Engineer: The target is a cupin domain protein from Myxococcales.

Target sequence: MNEPLEITPETFHGWQLDPIIDELLASEPTSREGKSARTLAKTPALTVVLTVLRQGQQLHEHRAPAPALVVPLRGEVVFEHDNESATVGVDGRQVLAMGQGQTHRVEARTDSAFLLVLGPRQ

Starting nanobody, numbered sequentially along the chain: QVQLVESGGALVQPGGSLRLSCAASGFTNNPDFMRWYRQAPGKEREWVAGMMVVFGDLSYEDSVKGRFTISRDDARNTVYLQMNSLKPEDTAVYYCNVETWLQYWGQGTQVTVSS

Here is the predicted structure of the unmutated complex.
């Protein structure tokens, strides 16, 4: 598979995420930049991005492009929006929902992996 | 078929500016990362700047922070590197790199900074 999966009514597909997470964590970009990502699926209604961050890595404040869920796969990250924060961690089974247009900053408390699941723009 | 074509490399004096372009074609979806690398004569290729596309997050190698800016024009499917305050040590072949499930590389463009 050389590109994101297009999900159609005929699609029935499973990923083995641990090997992909391991590949991203070991990659030269993650070693150098502290972060990596791979879009697993993309359709007009749904985009799924696997994101990997090294401990202490931050993503600058940015605007959510669509309604989103953040589903933890490894470790723990913190999302900040205004004066609020949310922990997204696998041990606590903590999932975050974010509305389109919210600004937020991200910080990895540990080496972390999560799915960013984006819905359609509203 | 995916193609990356860099342009904009030139000979400039120290303190000058250049804007490099990378025209990308053949992609059906947004990439996950877009990057610039460079390779000076006799040295290893090194990362210069990167863009994590889904988050719009920009990163720079320490020696170019404040001088170089990576950007993208989605309408033209083009990645830019604006290089200001150029120094002789910035002399290198600059490569565009695009990451999806695969890594794609351009052929490079020569930047020479010399008095």
């Amino acid at each position: 598979m050389n590109e994101p999966l297009e999900i159609t009514p005929e699609t029935f597909h499973g990923w083995q995420l641990d090997p992909i997470i391991d590949e991203l964590l070991a990659s030269e970009p993650t070693s150098r930049e502290g972060k990596s990502a791979r879009t697993l699926a993309k359709t007009p209604a749904l985009t799924v991005v696997l994101t990997v961050l090294r401990q202490g890595q931050q993503l600058h404040e940015h605007r959510a492009p669509a309604p989103a869920l953040v589903v933890p796969l490894r470790g723990e990250v913190v999302f900040e929006h205004d004066n609020e924060s949310a922990t997204v961690g696998v041990d606590g089974r903590q999932v975050l929902a974010m509305g389109q247009g919210q600004t937020h900053r991200v910080e990895a408390r540990t080496d972390s992996a999560f799915l960013l699941v984006l819905g359609p723009r509203q | 078929q995916v193609q990356l074509v860099e342009s904009g490399g030139a000979l400039v004096q120290p303190g000058g500016s250049l804007r490099l372009s990378c025209a990308a074609s053949g992609f059906t979806n947004n990439p996950d990362f877009m990057r610039w690398y460079r390779q000076a004569p006799g040295k290893e290729r090194e990362w210069v700047a990167g863009m994590m596309v889904v988050f719009g997050d920009l990163s720079y190698e320490d020696s170019v922070k404040g001088r170089f800016t990576i950007s993208r024009d989605d309408a033209r499917n083009t990645v830019y590197l604006q290089m200001n305050s150029l120094k002789p040590e910035d002399t290198a072949v600059y490569y565009c790199n695009v990451e999806t499930w695969l890594q794609y590389w351009g052929q490079g463009t020569q930047v020479t900074v010399s008095s």

Analyst: All structures and binding outcomes here are computed predictions, and none comes from an experiment.

Engineer: The first step is p.Met52Val in CDR2, where the methionine lies against target Lys35 and Leu59. Is it worth synthesizing for tighter binding?

Analyst: No, it is predicted to bind worse, with no reliable bound arrangement. Valine may be too short to fill the space that methionine occupies.

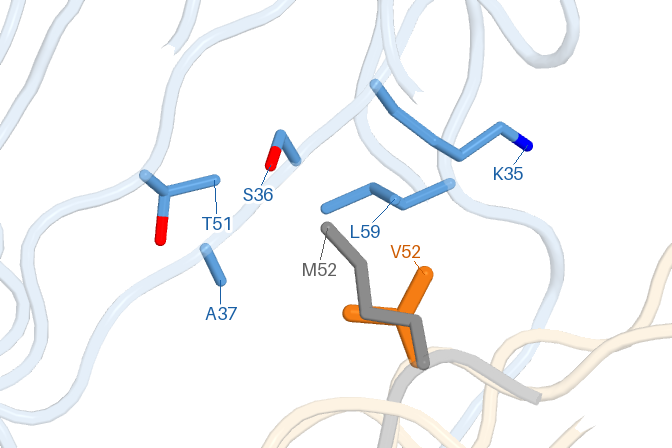
The p.Met52Val site, with the old side chain gray, the new one orange, and target residues including Lys35 and Leu59 blue. In every panel, a dashed line is a polar contact in that particular model; the text counts only contacts that most of the models share.

Engineer: In CDR1, p.Asn30Tyr replaces a residue that only grazes target Lys42. Is the variant stronger or weaker than the incumbent?

Analyst: Neither, it is predicted to be about on par. Tyrosine rests against Lys42, but that contact apparently adds little. The starting design stays.

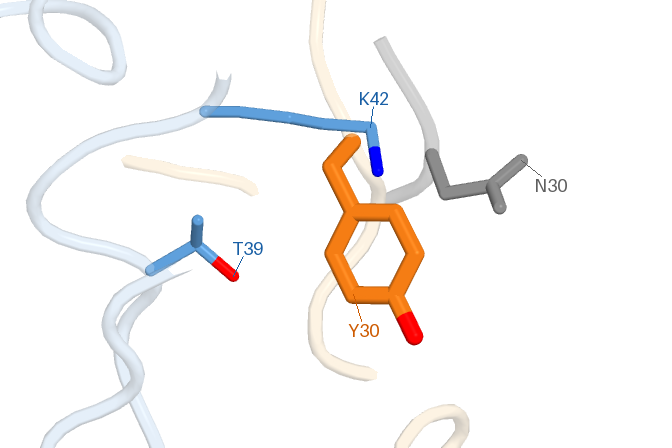
The p.Asn30Tyr edit beside target Thr39 and Lys42.

Engineer: Binder Phe55, in CDR2, sits among target Thr51, Leu59, His62, Phe114 and Leu116. Label p.Phe55Asn as gain, loss or neutral.

Analyst: A predicted loss, with no dependable placement on the target. This pocket is largely hydrophobic, and a small polar amide probably cannot replace the ring's packing.

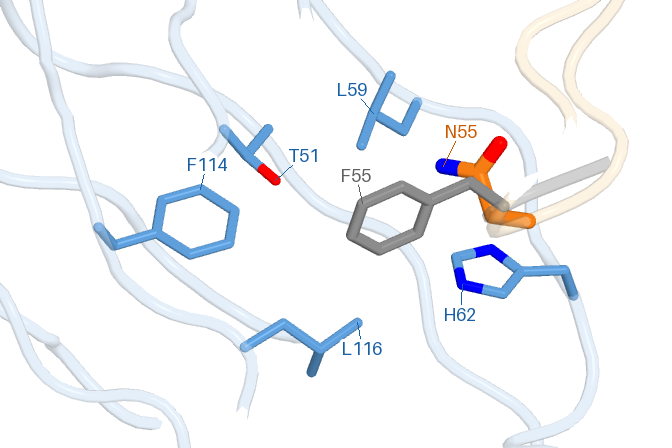
The p.Phe55Asn variant laid onto the earlier pose, with target Thr51, Leu59, His62, Phe114 and Leu116.

Engineer: Does p.Phe55Asp, replacing the same ring in that pocket, impair binding?

Analyst: Yes, predicted binding is impaired, and again the complex is uncertain. Aspartate gives up the aromatic surface, and burying its charge among nonpolar side chains is likely costly.

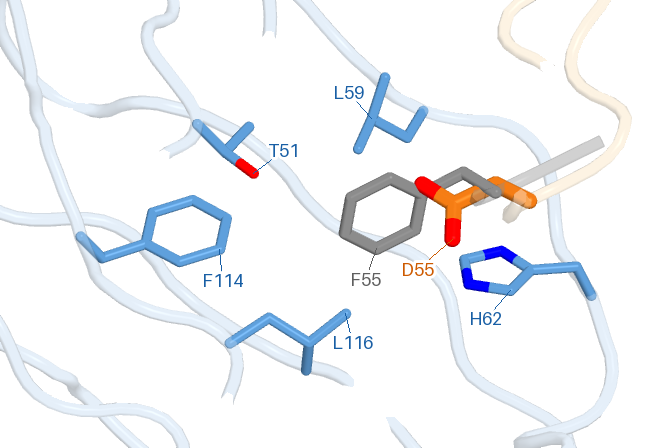
The p.Phe55Asp variant overlaid on the earlier pose, among target Thr51, Leu59, His62, Phe114 and Leu116.

Engineer: Asp32 in CDR1 contacts target Ala37, Arg38 and Thr39, hydrogen bonding to the threonine's backbone and side chain. Does p.Asp32Gln tend to improve or spoil binding?

Analyst: It tends to spoil it in the prediction, which yields no trustworthy docking. Longer and uncharged, glutamine may fit that hydrogen-bonding site poorly.

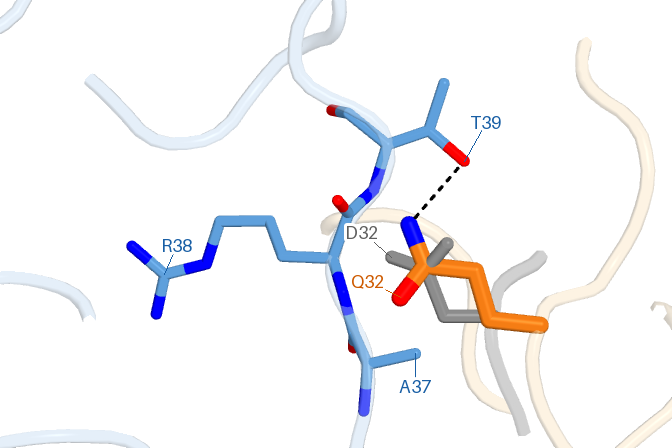
The p.Asp32Gln edit with target Ala37, Arg38 and Thr39.

Engineer: Back at binder Asn30, which just brushes target Lys42, is p.Asn30Asp worth making for tighter binding?

Analyst: Yes, likely worth it, as predicted binding improves. Aspartate forms a salt bridge with Lys42. Since tyrosine's packing makes little difference here, charge is the probable benefit. This becomes the incumbent.

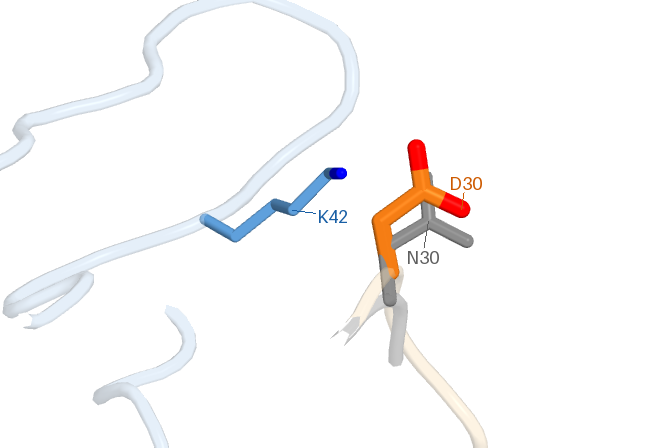
The p.Asn30Asp edit and target Lys42.

Engineer: Asp57 in CDR2 makes a salt bridge with target Lys35, touches Leu59 and hydrogen bonds to His60. Is p.Asp57Gly a stronger or weaker binder?

Analyst: About on par in the prediction, so Asp57 stays. Glycine hardly reaches Lys35 or Leu59. Binder Met52 and Ser59 pick up contacts while binder Arg35 and Trp101 lose some, so small rearrangements may compensate for the missing side chain.

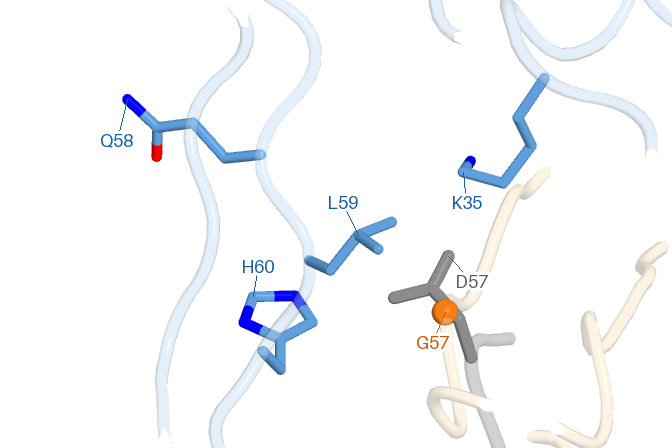
The p.Asp57Gly edit near target Lys35, Gln58, Leu59 and His60.

Engineer: Now p.Asp32Tyr comes with p.Phe55Asn, replacing both the aspartate bonded to target Thr39 and the ring in the pocket. Gain, loss or neutral?

Analyst: A computed loss, without a credible bound pose. The position 55 edit is already unfavorable alone, so the share belonging to Tyr32 is unknown.

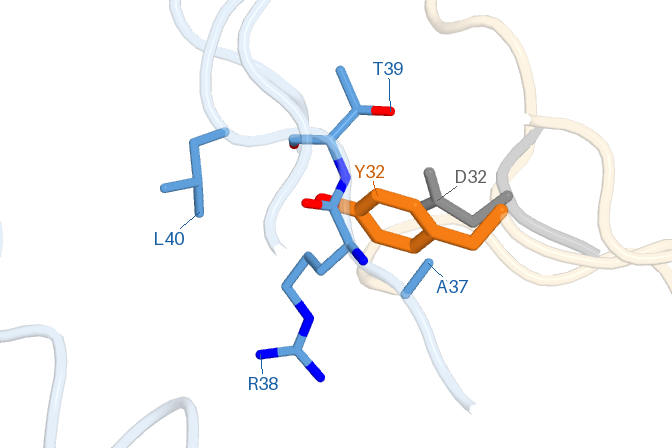
The p.Asp32Tyr edit laid onto the earlier pose, with target Ala37, Arg38, Thr39 and Leu40.

Engineer: Trp101 in CDR3 lies against target Met1 through Pro4, Arg38 and Leu40, and hydrogen bonds to the Thr39 backbone. Does p.Trp101Tyr impair binding?

Analyst: No, predicted binding is left about intact. Tyrosine keeps only the contacts with target Met1, Asn2 and Glu3, and binder Leu102 loses touch with Asn2. A smaller aromatic may suffice, though the contacts don't explain why so little is lost. The incumbent keeps Trp101.

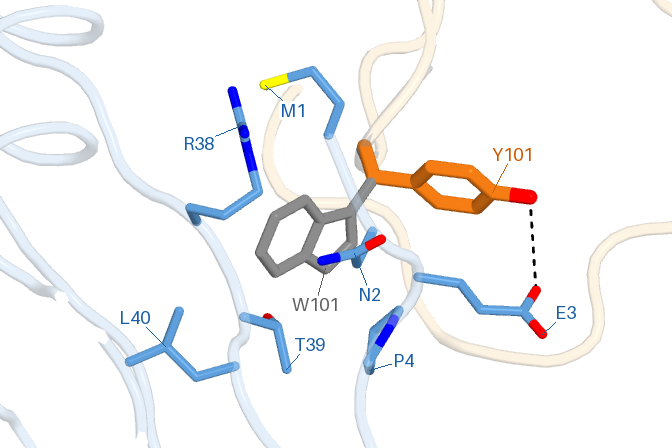
The p.Trp101Tyr edit with target Met1 through Pro4 and Arg38 through Leu40.

Engineer: Its CDR3 neighbor Leu102 touches target Asn2. Does p.Leu102Thr tend to improve or spoil binding?

Analyst: It tends to improve modelled binding and is carried forward. Threonine has no persistent contact with the target, so the interface offers no clear explanation.

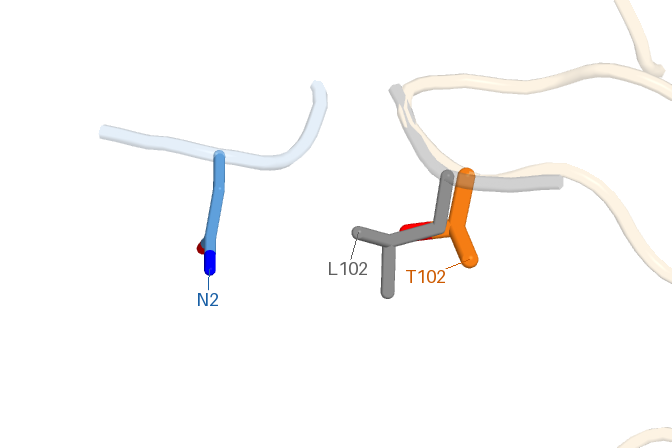
The p.Leu102Thr edit beside target Asn2.

Engineer: Binder Trp101 still spans the target's N-terminus and the strand from Arg38 to Leu40. Is p.Trp101Arg worth synthesizing?

Analyst: No, it is expected to bind far worse. Arginine touches only target Asn2 and Arg38, bringing two positive charges close together. Tyrosine sheds contacts at no evident cost, so repulsion or loss of the aromatic ring is the likelier cause.

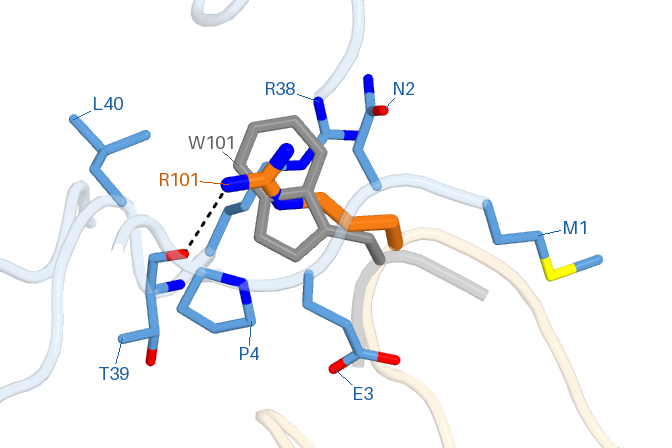
The p.Trp101Arg edit among target residues including Asn2, Arg38 and Leu40.

Engineer: In CDR1, p.Asp32Asn is paired with p.Phe33Gln. The aspartate bonds to target Thr39, and the phenylalanine lies along target Lys35, Ser36 and Ala37. Stronger or weaker?

Analyst: Weaker, as modelled. Asn32 keeps the hydrogen bond to the Thr39 side chain but loses the backbone one, while Gln33 bonds to Ser36 and the Ala37 backbone. A looser hold on Thr39 may outweigh those additions, but neither edit is isolated.

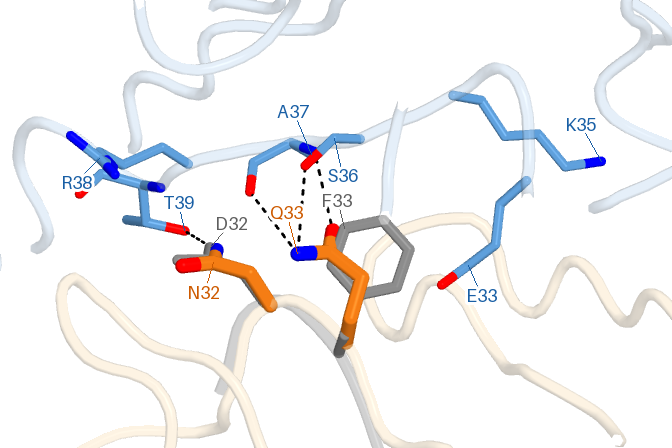
The p.Asp32Asn and p.Phe33Gln edits along target Lys35 through Thr39.

Engineer: This step combines p.Asp32Asn, p.Phe33Leu, p.Phe55Ile and p.Ser59Asp. It alters those same strand contacts, the pocket ring, and a CDR2 serine hydrogen bonded to target Glu33. Gain, loss or neutral?

Analyst: A predicted loss. Binder Asn32 keeps its hydrogen bonds to target Thr39, and Asp59 forms a salt bridge with target Lys35. However, Leu33 only skims the surface, and Ile55 misses target Phe114 and Leu116. Reduced packing is a plausible cause, though no single edit can be blamed.

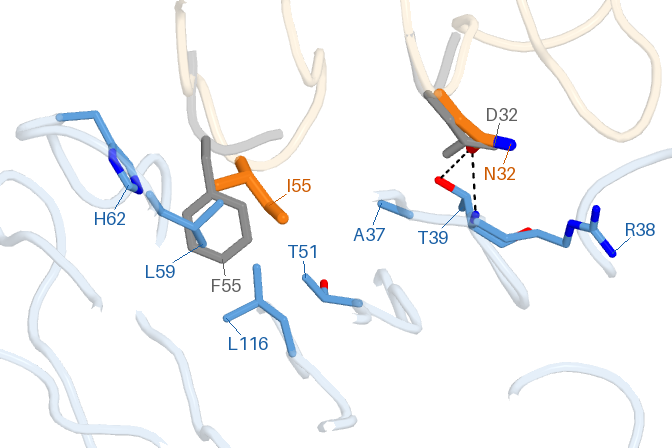
The p.Phe55Ile and p.Asp32Asn edits with target residues including Arg38, Thr39, Thr51 and Leu59.

Engineer: Take p.Phe33Gly with p.Phe55Tyr. One ring lies along target Lys35 to Ala37, and the other fills the pocket around target Thr51 and Leu116. Does the pair impair binding?

Analyst: No, it greatly improves predicted binding, and both edits join the incumbent. Tyr55 hydrogen bonds to Thr51 and retains most of the pocket packing. Gly33 makes no lasting contact, while framework Tyr37 now meets target Glu28. The hydroxyl may satisfy a polar spot in the pocket, and glycine may let the binder settle differently, but their contributions cannot be separated.

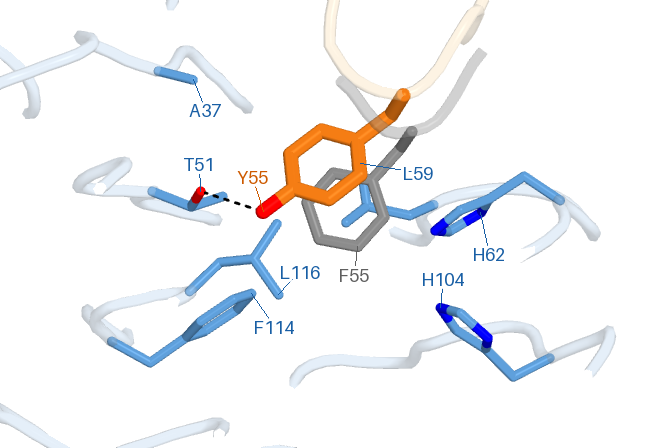
The p.Phe55Tyr edit among target residues including Thr51, Leu59, His62 and Leu116.

Engineer: Next come p.Asn29Ser, p.Met34Val, p.Met52Ile and p.Val54Ile. In CDR1, Asn29 grazes target Glu3, Pro4 and Lys42, and Met34 has no stable contact. In CDR2, Met52 touches target Lys35, Ser36 and Leu59, and Val54 touches target Val49. Does the set tend to improve or spoil binding?

Analyst: It tends to improve it in the prediction, and all are kept. Ser29 brushes Pro4, Val34 stays out of contact, Ile52 meets Lys35 and Ser36, and Ile54 still meets Val49. Target Arg38 gains a salt bridge from binder Asp32 and a hydrogen bond from the binder's Thr100 backbone. The benefit may be indirect, through loop positioning, and belongs to the set.

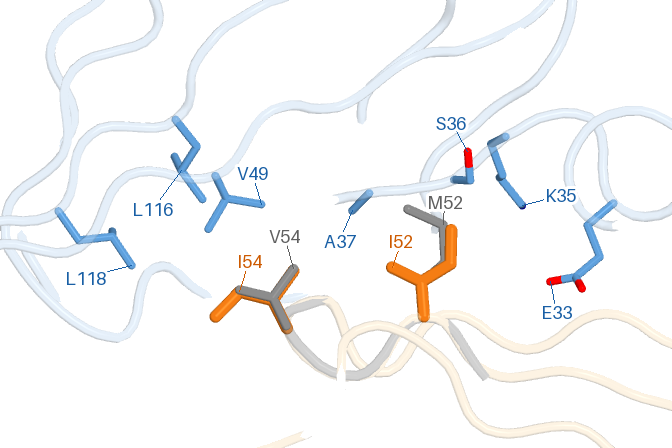
The p.Met52Ile and p.Val54Ile edits near target residues including Lys35, Ser36 and Val49.

Engineer: Binder Asp32 now holds both target Arg38 and Thr39, while Leu58 in CDR2 scarcely reaches target His60. Is p.Asp32Gln with p.Leu58Asn worth making?

Analyst: No, it is predicted to bind far worse. Gln32 still bonds to Thr39, and Asn58 remains peripheral, but Arg38 loses its salt bridges with binder Asp32 and Glu99 and its bond to Thr100. That disruption probably matters, consistent with glutamine's earlier loss alone, though Asn58 may contribute.

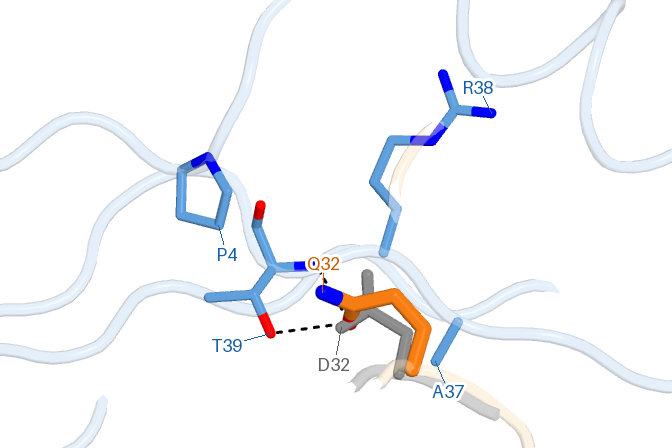
The p.Asp32Gln edit with target Pro4, Ala37, Arg38 and Thr39.

Engineer: With p.Asp32Ala and p.Tyr55Glu, that same aspartate changes along with the pocket ring bonded to target Thr51. Stronger or weaker than the incumbent?

Analyst: Far weaker by prediction, and no convincing complex emerges. Alanine cannot make the carboxylate's interactions, and glutamate brings charge to a mostly nonpolar pocket. Either or both could be responsible.

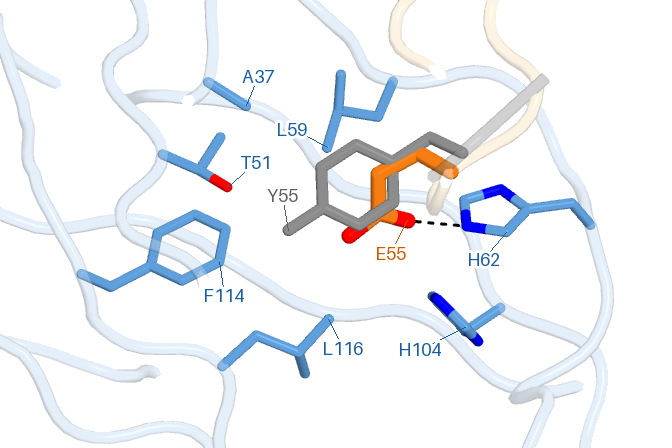
The p.Tyr55Glu edit with target residues including Thr51, Leu59, Phe114 and Leu116.

Engineer: Gly50 in CDR2 makes only glancing contact with target Glu33. Is p.Gly50His a gain, a loss or neutral?

Analyst: A modelled loss. Histidine presses against Glu33 and hydrogen bonds to it, but binder Ser59 loses its contact there, and binder Asp32 loses its salt bridge to target Arg38. The added bulk may shift the surrounding interface.

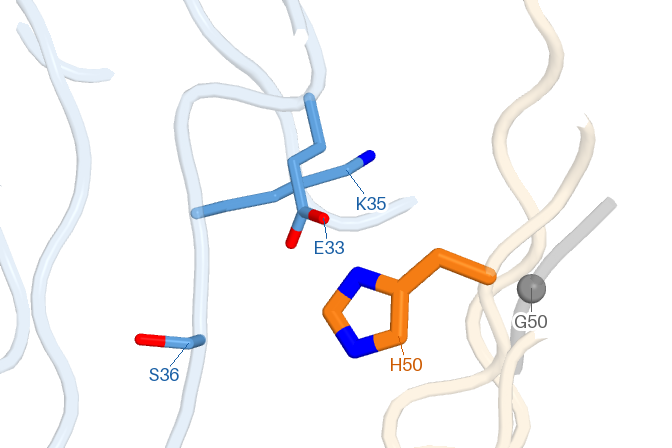
The p.Gly50His edit beside target Glu33, Lys35 and Ser36.

Engineer: Binder Ile52 rests on target Lys35 and Ser36, and binder Asp57 engages target Lys35, Leu59 and His60. Does p.Ile52Thr with p.Asp57Trp impair binding?

Analyst: Yes, predicted binding is impaired. Thr52 makes only faint contact. Trp57 lies against target Lys35, Thr51, Leu53 and Leu59, without the old salt bridge or hydrogen bonds. Since glycine is tolerated at 57, lost packing at 52 or crowding by tryptophan seems a likelier cause than those missing bonds.

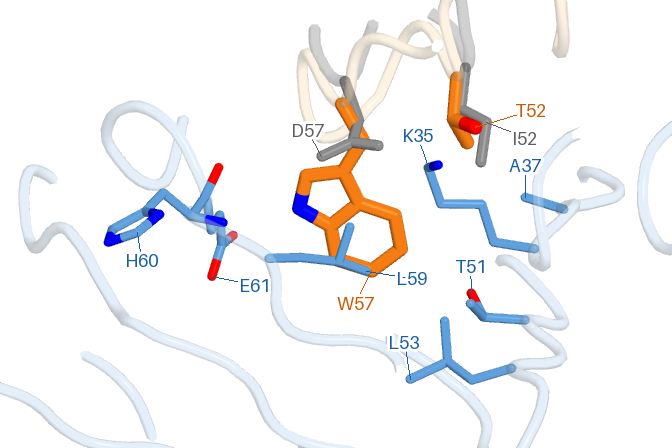
The p.Asp57Trp and p.Ile52Thr edits with target residues including Lys35, Thr51, Leu53, Leu59 and His60.

Engineer: Which design is best overall?

Analyst: The incumbent carrying p.Asn29Ser, p.Asn30Asp, p.Phe33Gly, p.Met34Val, p.Met52Ile, p.Val54Ile, p.Phe55Tyr and p.Leu102Thr. It is predicted to bind far better than the start, with a confidently modelled interface.

Its sequence: QVQLVESGGALVQPGGSLRLSCAASGFTSDPDGVRWYRQAPGKEREWVAGMIVIYGDLSYEDSVKGRFTISRDDARNTVYLQMNSLKPEDTAVYYCNVETWTQYWGQGTQVTVSS

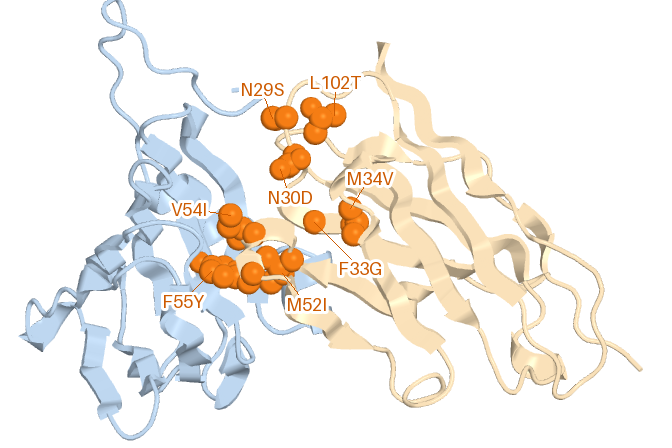
The whole final complex, with the target pale blue, the binder pale orange, and side chains that differ from the start as orange spheres.

Engineer: What does this target want from a binder?

Analyst: The predictions favor an aromatic ring at binder position 55, in the pocket around target Leu59 and Leu116, where tyrosine can also hydrogen bond to Thr51. They favor aspartate at 32, facing target Arg38 and Thr39, and at 30, facing target Lys42. Position 101 suits tryptophan or tyrosine against the target's N-terminus.

Around these, the best design has hydrophobic side chains at 52 and 54, with binder Arg35, Tyr37 and Trp47 meeting the target helix from Glu28 to Glu33. Glycine at 33 and the two isoleucines are supported only in combinations, while threonine at 102 helps on its own. Asp57 appears dispensable despite its contacts.

The predictions disfavor small polar or acidic residues at 55, arginine at 101, valine at 52 and histidine's bulk at 50, and every variant that replaces Asp32 fares worse. They favor adding a contact only where the pocket packing and the network around target Arg38 and Thr39 are preserved.